# Side-chain replacements in a nanobody against a PEP-utilizing enzyme

The site on this PEP-utilizing enzyme from Bacillota posed a problem of mixed chemistry. Its helices presented nonpolar residues, including isoleucine, valine and proline, beside exposed glutamate, lysine and histidine, and an acidic loop lay at one edge. A binder had to cover the nonpolar surface without leaving buried polar groups unpaired. All structures and binding outcomes described here were computed, and none was measured.

Target sequence (possibly one domain of the enzyme): MPLTGQGRRNGRILTRPEDGDQLQPGEILVTSTTNIGWTPLFPKAAAIVTDVGAPLSHAAIVARELGIPVVVGCGDATAKLVTGDRIVVDGGQGTVRILEKIRESEDQTES

Starting nanobody (VHH): DVQLVESGGGLVQPGGSLRLSCAASESIAGFPLMAWYRQGPGEQRELVAVILRSGTILYADSVKGRFTISRDNAKNMVYLLMSNLRPEDTAVYYCNRDWPGPWGQGTQVTVSS

Modelled complex:
Amino acid sequence: MPLTGQGRRNGRILTRPEDGDQLQPGEILVTSTTNIGWTPLFPKAAAIVTDVGAPLSHAAIVARELGIPVVVGCGDATAKLVTGDRIVVDGGQGTVRILEKIRESEDQTES
Amino acid sequence: DVQLVESGGGLVQPGGSLRLSCAASESIAGFPLMAWYRQGPGEQRELVAVILRSGTILYADSVKGRFTISRDNAKNMVYLLMSNLRPEDTAVYYCNRDWPGPWGQGTQVTVSS
């Protein structure tokens, strides 16, 4: 059980590591997969969540070495989350919970 | 700002070797990781190798077994030893502490017969 913990932070959904400058320190990085190219972003993140991955993936290895909570293999995190959602990651239980959705419905105006 | 200066590139034949150097303007010992990237013509910059503060090393599949990353914290240097070079390794190589930058000028590696 190398990584345990919870973080109440905004999620940051990224599709490419090249967009990593959008990740603010302390946000939770949410991606569909991680290859080695994502690892330089990890030190800024409060936690890592991926749709795909196994316990010995690059994401899990690097997160463990850095002491950052990680949940790999969530399946649909990138489909269910948007940047700005407040979420809690429990690396020990392997869970991701949404505390608060960003205010999307209040910004819409029907024409 | 940390300044990073890459050097050691050049023209080399396929199968050859080069050692790239990255000199940092300040101590690298506290950085969680250091990495080498490369950017080929018309390509996006891609990660080649990373070394964590703990000493753990990861390589991109395309270079595994041929490249070796290392660092010398006392000299504030990071190295990339490239062996058995191939034409597809032709690129500008950059070192960095994290993503997305700042980036140095890089050092050109050209592998051509």
């Amino acid at each position: 059980m190398p990584l345990t913990g919870q973080g109440r932070r905004n999620g940051r959904i990224l599709t490419r590591p090249e967009d990593g400058d959008q990740l603010q320190p302390g946000e939770i990085l949410v991606t569909s997969t991680t290859n080695i190219g994502w690892t330089p972003l990890f030190p800024k993140a409060a936690a890592i969540v991926t749709d795909v991955g196994a316990p010995l993936s690059h994401a899990a290895i690097v997160a463990r070495e850095l002491g950052i909570p990680v949940v790999v293999g969530c399946g649909d995190a990138t489909a269910k989350l948007v940047t700005g959602d407040r979420i809690v990651v429990d690396g020990g239980q392997g869970t991701v919970r949404i505390l608060e959705k960003i205010r999307e419905s209040e910004d819409q105006t029907e024409s | 700002d940390v300044q990073l200066v890459e050097s050691g590139g050049g023209l080399v034949q396929p199968g050859g070797s080069l050692r790239l150097s990255c000199a940092a303007s300040e101590s690298i010992a506290g950085f969680p990781l250091m990495a080498w990237y490369r950017q080929g013509p018309g390509e996006q910059r891609e990660l080649v190798a990373v070394i964590l503060r703990s000493g753990t090393i990861l390589y991109a599949d395309s270079v595994k077994g041929r490249f070796t990353i290392s660092r010398d914290n006392a000299k504030n240097m990071v190295y990339l030893l490239m062996s058995n070079l191939r034409p597809e390794d032709t690129a500008v190589y950059y070192c960095n502490r994290d993503w997305p930058g700042p980036w140095g000028q890089g050092t050109q590696v050209t592998v051509s017969s």

Residues were numbered sequentially along each chain, without an antibody numbering scheme. Every replacement was made in the nanobody, and each variant was compared with its parent, the best design up to that point.

## Tyr59 to Asn and Trp99 to Tyr

Replacing Tyr59 with Asn and Trp99 with Tyr was predicted to improve binding. In CDR2, position 59 only grazed target Ile36 with either side chain. In CDR3, Trp99 had rested on target Gly20 and Leu41, whereas the smaller Tyr kept only Leu41. These contacts did not explain the gain, and both replacements were carried forward.

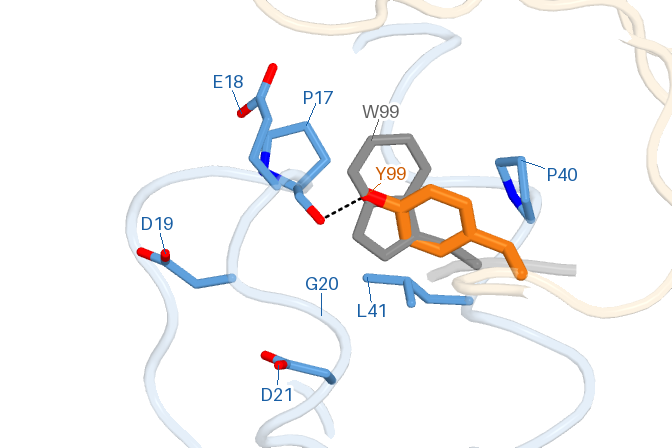
Trp99 to Tyr near target Gly20, Asp21, Pro40 and Leu41, with the old side chain gray, the new one orange and target residues blue. Here and below, any dashes link polar atoms that lie close in one sampled model; the text counts only contacts that most of the models share.

## Leu33 to Gln and Asn59 to Asp

Leu33 to Gln with Asn59 to Asp was strongly disfavored by the calculation. Leu33 in CDR1 had lain against target Pro40, and Asn59 had been marginal to the interface. No reliable complex emerged. An amide may have suited the nonpolar proline ring poorly, although the added charge could also have contributed.

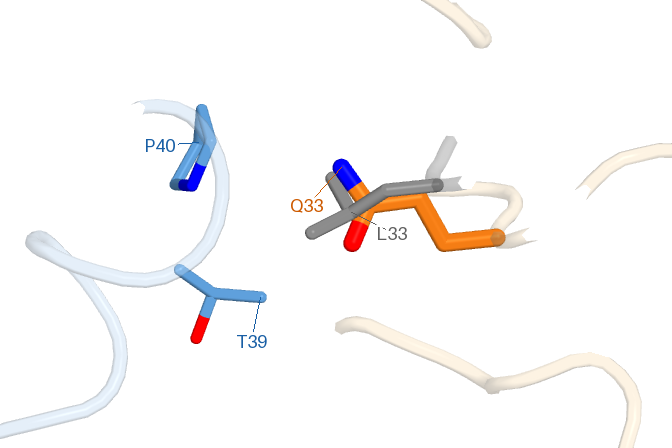
Leu33 to Gln beside target Thr39 and Pro40.

## Leu33 to Tyr and Ser54 to Tyr

The calculation favored Leu33 to Tyr together with Ser54 to Tyr. Tyr33 reached target Pro43 as well as Pro40, consistent with the tendency of aromatic rings to stack on proline. In CDR2, Ser54 had hydrogen-bonded to target Glu65. Tyr54 instead lay against that glutamate and bonded to it through the backbone, as did the neighboring Gly55. Their shares of the gain were unresolved, and both tyrosines entered the parent.

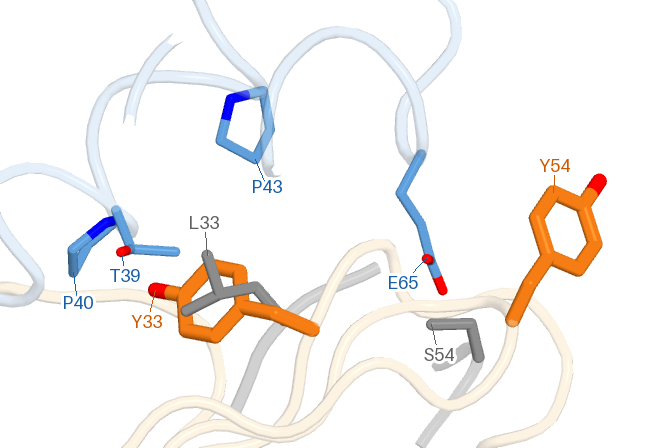
Leu33 to Tyr and Ser54 to Tyr with target Thr39, Pro40, Pro43 and Glu65.

## Tyr54 to Arg and Gly55 to Tyr

Tyr54 to Arg with Gly55 to Tyr was predicted to impair binding. Despite its complementary charge, Arg54 scarcely reached target Glu65, and Tyr55 made no persistent target contact. The backbone hydrogen bonds from both positions vanished, although binder Thr56 now leaned on Glu65. Removing glycine may have disturbed the shape of the turn.

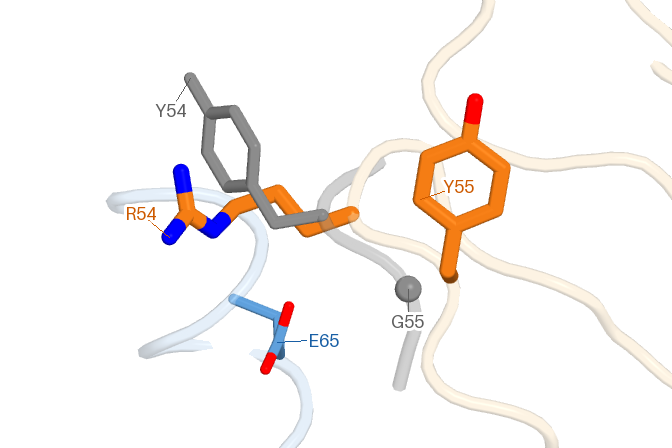
Tyr54 to Arg and Gly55 to Tyr near target Glu65.

## Leu52 to Ser

Leu52 to Ser, made alone, was predicted to impair binding severely. This CDR2 leucine had nestled against target Val62 and Glu65, and without it no dependable binding mode was found. Serine was probably too small and polar to cover that surface.

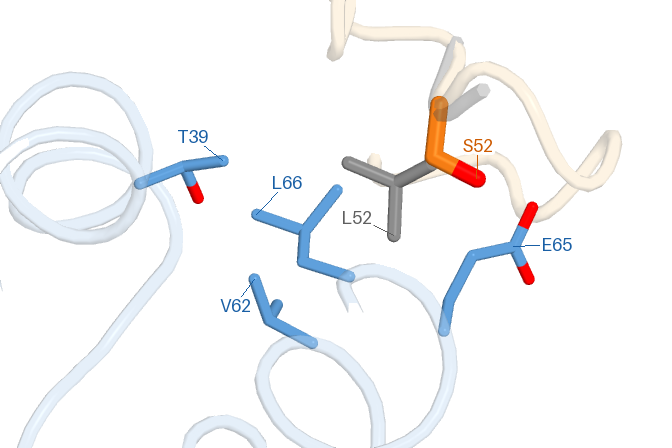
Leu52 to Ser laid onto the parent's pose, with target Thr39, Val62, Glu65 and Leu66.

## Tyr33 to Asp and Tyr54 to Asn

The calculation strongly disfavored Tyr33 to Asp combined with Tyr54 to Asn. The rings that had covered target Pro40, Pro43 and Glu65 gave way to short polar groups, and the variant could not be placed with confidence. Burying a carboxylate against prolines was a plausible, though not isolated, cost.

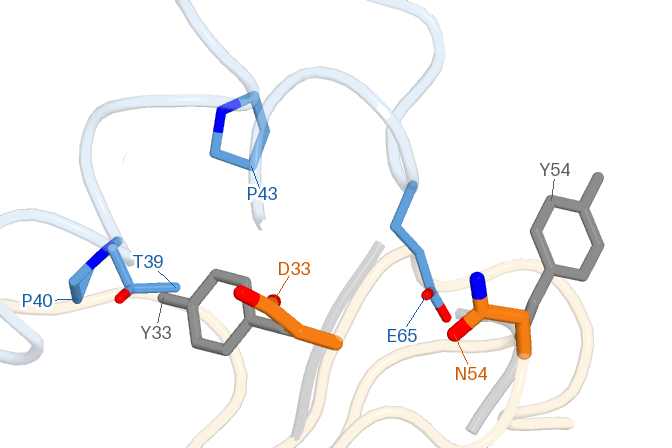
Tyr33 to Asp and Tyr54 to Asn laid onto the parent's pose, with target Thr39, Pro40, Pro43 and Glu65.

## Thr56 to Asn

Changing Thr56 to Asn was disfavored by the calculation. In CDR2, Thr56 had hydrogen-bonded to target Glu65 through both backbone and side chain, whereas Asn only brushed Ile61 and Glu65. Although an amide can also donate hydrogen bonds, the threonine hydroxyl apparently fitted the geometry better.

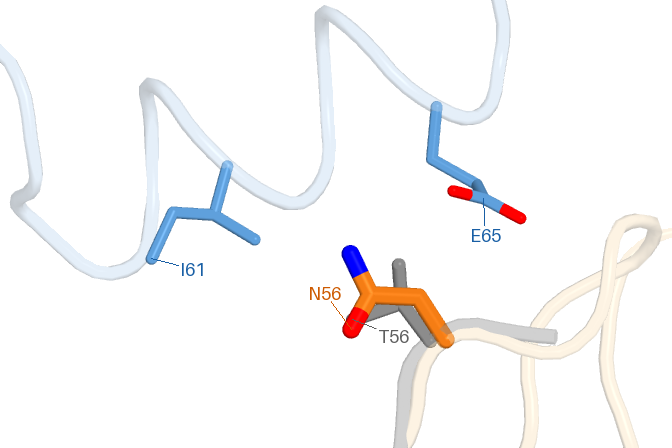
Thr56 to Asn beside target Ile61 and Glu65.

## Pro32 to Met and Leu58 to Tyr

With Pro32 changed to Met and Leu58 to Tyr, predicted binding was impaired. Met32 in CDR1 kept target Pro43 and added Leu66, while Tyr58 in CDR2 kept target Ile36 and added His58 and Val62. The wider contact left the loss unexplained, though CDR1 may have missed the rigidity of proline.

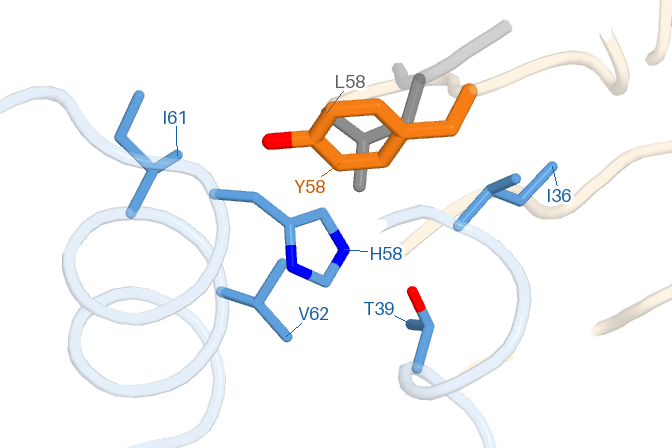
Leu58 to Tyr among target Ile36, Thr39, His58, Ile61 and Val62.

## Leu52 to Lys

Leu52 to Lys was heavily disfavored by the calculation. The leucine's packing against target Val62 and Glu65 was exchanged for a possible salt bridge, but no credible complex resulted. Together with the serine variant, this suggested that the position needed nonpolar bulk.

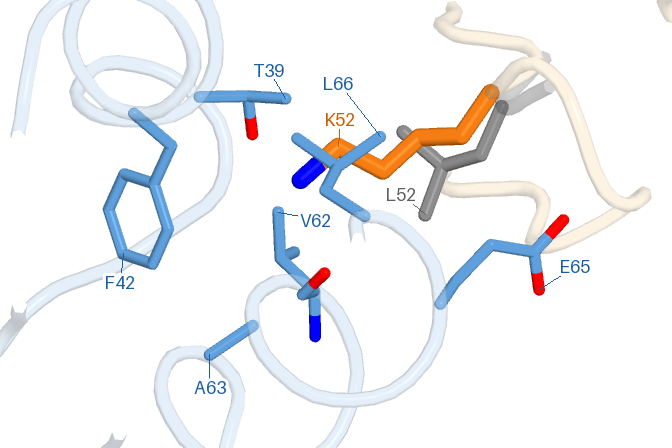
Leu52 to Lys laid onto the parent's pose, with target Thr39, Phe42, Val62, Ala63, Glu65 and Leu66.

## Tyr33 to Ala and Tyr54 to Asp

Tyr33 to Ala with Tyr54 to Asp was predicted to impair binding greatly. Again the complex could not be modelled reliably. Alanine offered little to target Pro40 and Pro43, and aspartate may have repelled target Glu65, so either change could have been responsible.

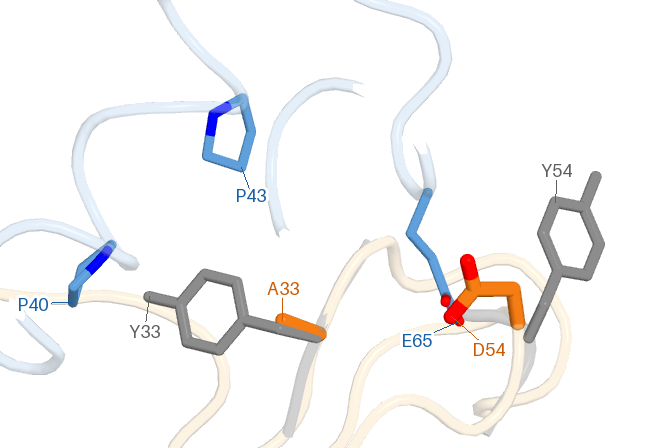
Tyr33 to Ala and Tyr54 to Asp laid onto the parent's pose, with target Pro40, Pro43 and Glu65.

## Phe31 to Leu and Tyr33 to Leu

The calculation disfavored Phe31 to Leu paired with Tyr33 to Leu. Position 31 in CDR1 had no lasting target contact either way, and Leu33 still touched target Pro40 and Pro43. However, binder Val50 lost target Ile36, and binder Tyr54 lost its hold on Glu65. Smaller CDR1 side chains may have changed how CDR2 was seated.

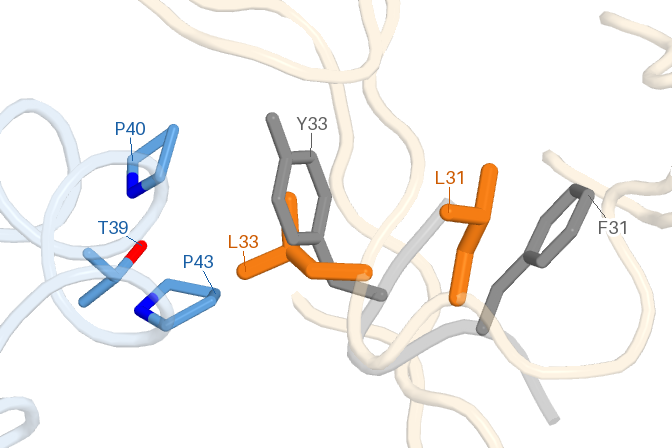
Phe31 to Leu and Tyr33 to Leu with target Thr39, Pro40 and Pro43.

## Tyr54 to Arg and Leu58 to Tyr

Combining Tyr54 to Arg with Leu58 to Tyr was predicted to impair binding sharply. Tyr58 again spread from target Ile36 to His58 and Val62, while Arg54 hardly met Glu65. Binder Gly55, though unchanged, lost its backbone bond to that glutamate. The added packing apparently could not offset the loosened turn.

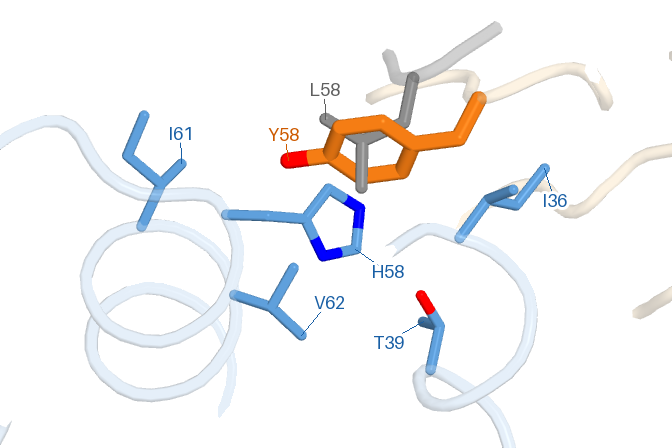
Leu58 to Tyr with target Ile36, Thr39, His58, Ile61 and Val62.

## Tyr33 to Met and Tyr99 to His

Tyr33 to Met with Tyr99 to His was disfavored by the calculation. Met33 retained both target prolines and added Thr39. Tyr99 had rested on target Pro40, whereas His99 lay against Pro43 and Lys44 and hydrogen-bonded to the backbone of Pro40 and Lys44. Binder Asp98 gained target Pro43, and binder Leu58 gained target His58, but Gly55 released Glu65. The complex seemed to have shifted at the expense of the CDR2 turn.

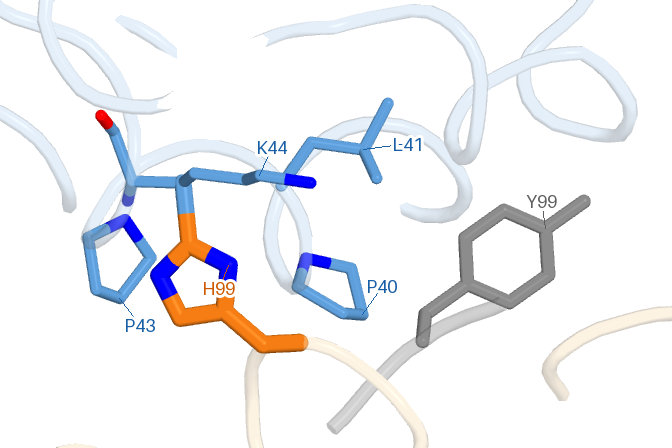
Tyr99 to His with target Pro40, Leu41, Pro43 and Lys44, the parent laid onto the new pose.

## Tyr33 to Phe and Leu58 to Glu

Tyr33 to Phe with Leu58 to Glu left predicted binding about the same. Phe33 preserved the contacts with target Pro40 and Pro43, suggesting that the ring mattered more than the hydroxyl. Glu58 kept target Ile36, packed against Thr39 and hydrogen-bonded to target Thr39 and His58, perhaps repaying the cost of burying its charge. The parent was retained.

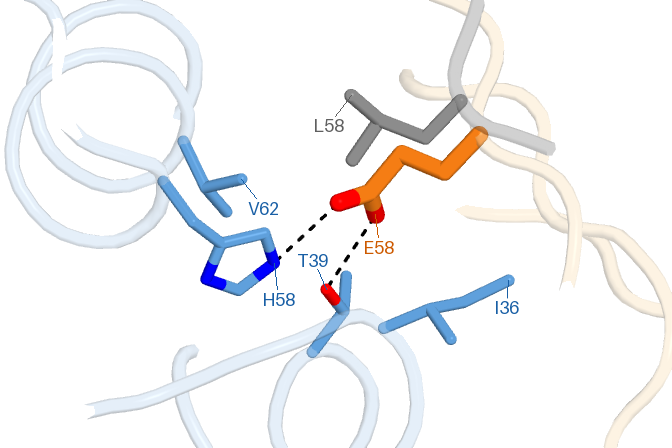
Leu58 to Glu with target Ile36, Thr39, His58 and Val62.

## Pro100 to Gly

Pro100 to Gly was predicted to improve binding. Neither residue made sustained target contact at this CDR3 position. The adjacent Tyr99, however, gained a hydrogen bond to the backbone of target Gly20 and settled against Asp21. A more flexible backbone probably let the tyrosine reach these residues, and this variant became the parent.

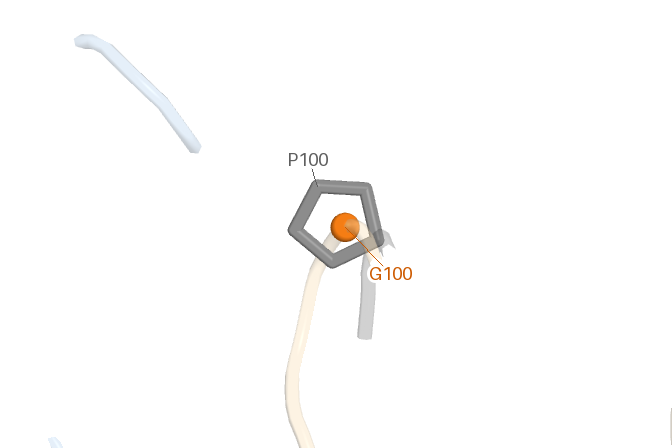
Pro100 to Gly, with no target residue close enough to be drawn.

## Tyr33 to Met and Tyr54 to His

Tyr33 to Met with Tyr54 to His was strongly disfavored by the calculation. Met33 again added target Thr39 to the prolines, but His54 made only glancing contact with Glu65. Binder positions 54 to 56 lost their backbone bonds to that glutamate, although Thr56 now packed against it. Binder Tyr99 lost its bond to target Gly20 and gained contact with Glu18. The tyrosines at 33 and 54 may have helped to position the whole interface.

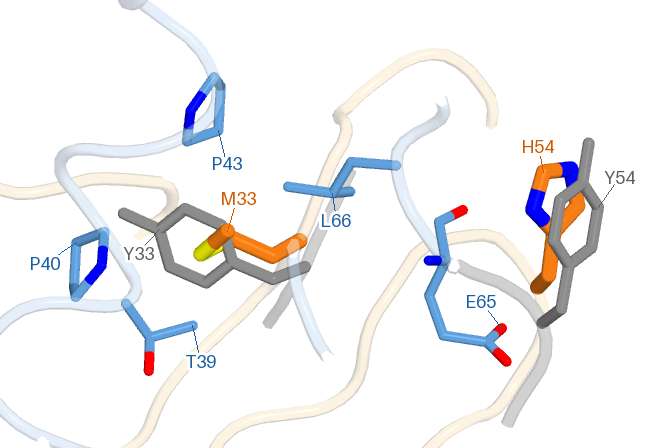
Tyr33 to Met and Tyr54 to His with target Thr39, Pro40, Pro43, Glu65 and Leu66.

## The final design and the demands of the site

The best design carried Leu33 to Tyr, Ser54 to Tyr, Tyr59 to Asn, Trp99 to Tyr and Pro100 to Gly. Its interface was modelled with confidence, and it was predicted to bind far better than the starting nanobody.

Final sequence: DVQLVESGGGLVQPGGSLRLSCAASESIAGFPYMAWYRQGPGEQRELVAVILRYGTILNADSVKGRFTISRDNAKNMVYLLMSNLRPEDTAVYYCNRDYGGPWGQGTQVTVSS

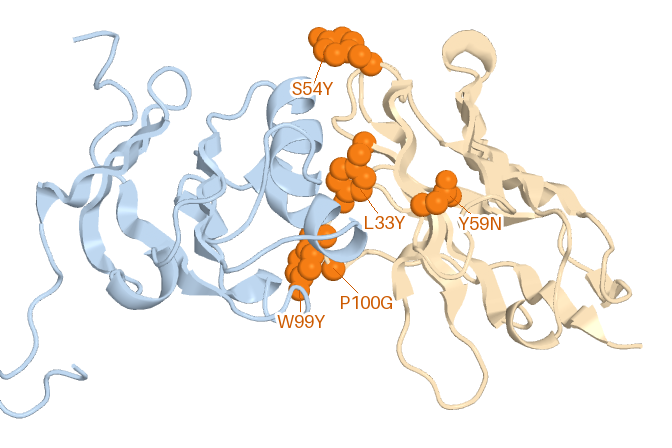
The whole final complex, with the target pale blue, the binder pale orange and side chains that differ from the start as orange spheres.

The predictions favored nonpolar cover for the target's helices. Leu52 sat against target Val62 and Glu65, and an aromatic ring at position 33 covered Pro40 and Pro43. Binder Pro32, Leu47, Val50 and Leu58 completed this surface, with position 58 also accommodating a hydrogen-bonded glutamate.

For the target's polar groups, the predictions favored well-placed neutral donors. The backbone of binder Tyr54, Gly55 and Thr56, together with the threonine hydroxyl, held target Glu65, while binder Arg53 bonded to the backbone of Leu66. Tyr99, beside the flexible Gly100, bonded to the target backbone at Pro17, Glu18, Gly20 and Asp21.

The predictions argued against Ser or Lys at 52 and Asn at 56. On evidence from paired replacements only, they also argued against nonaromatic residues at 33, giving up Tyr54 or Gly55, and Tyr at 58. Neither a positive charge near target Glu65 nor wider contact elsewhere was favored when the CDR2 turn lost its hydrogen bonds.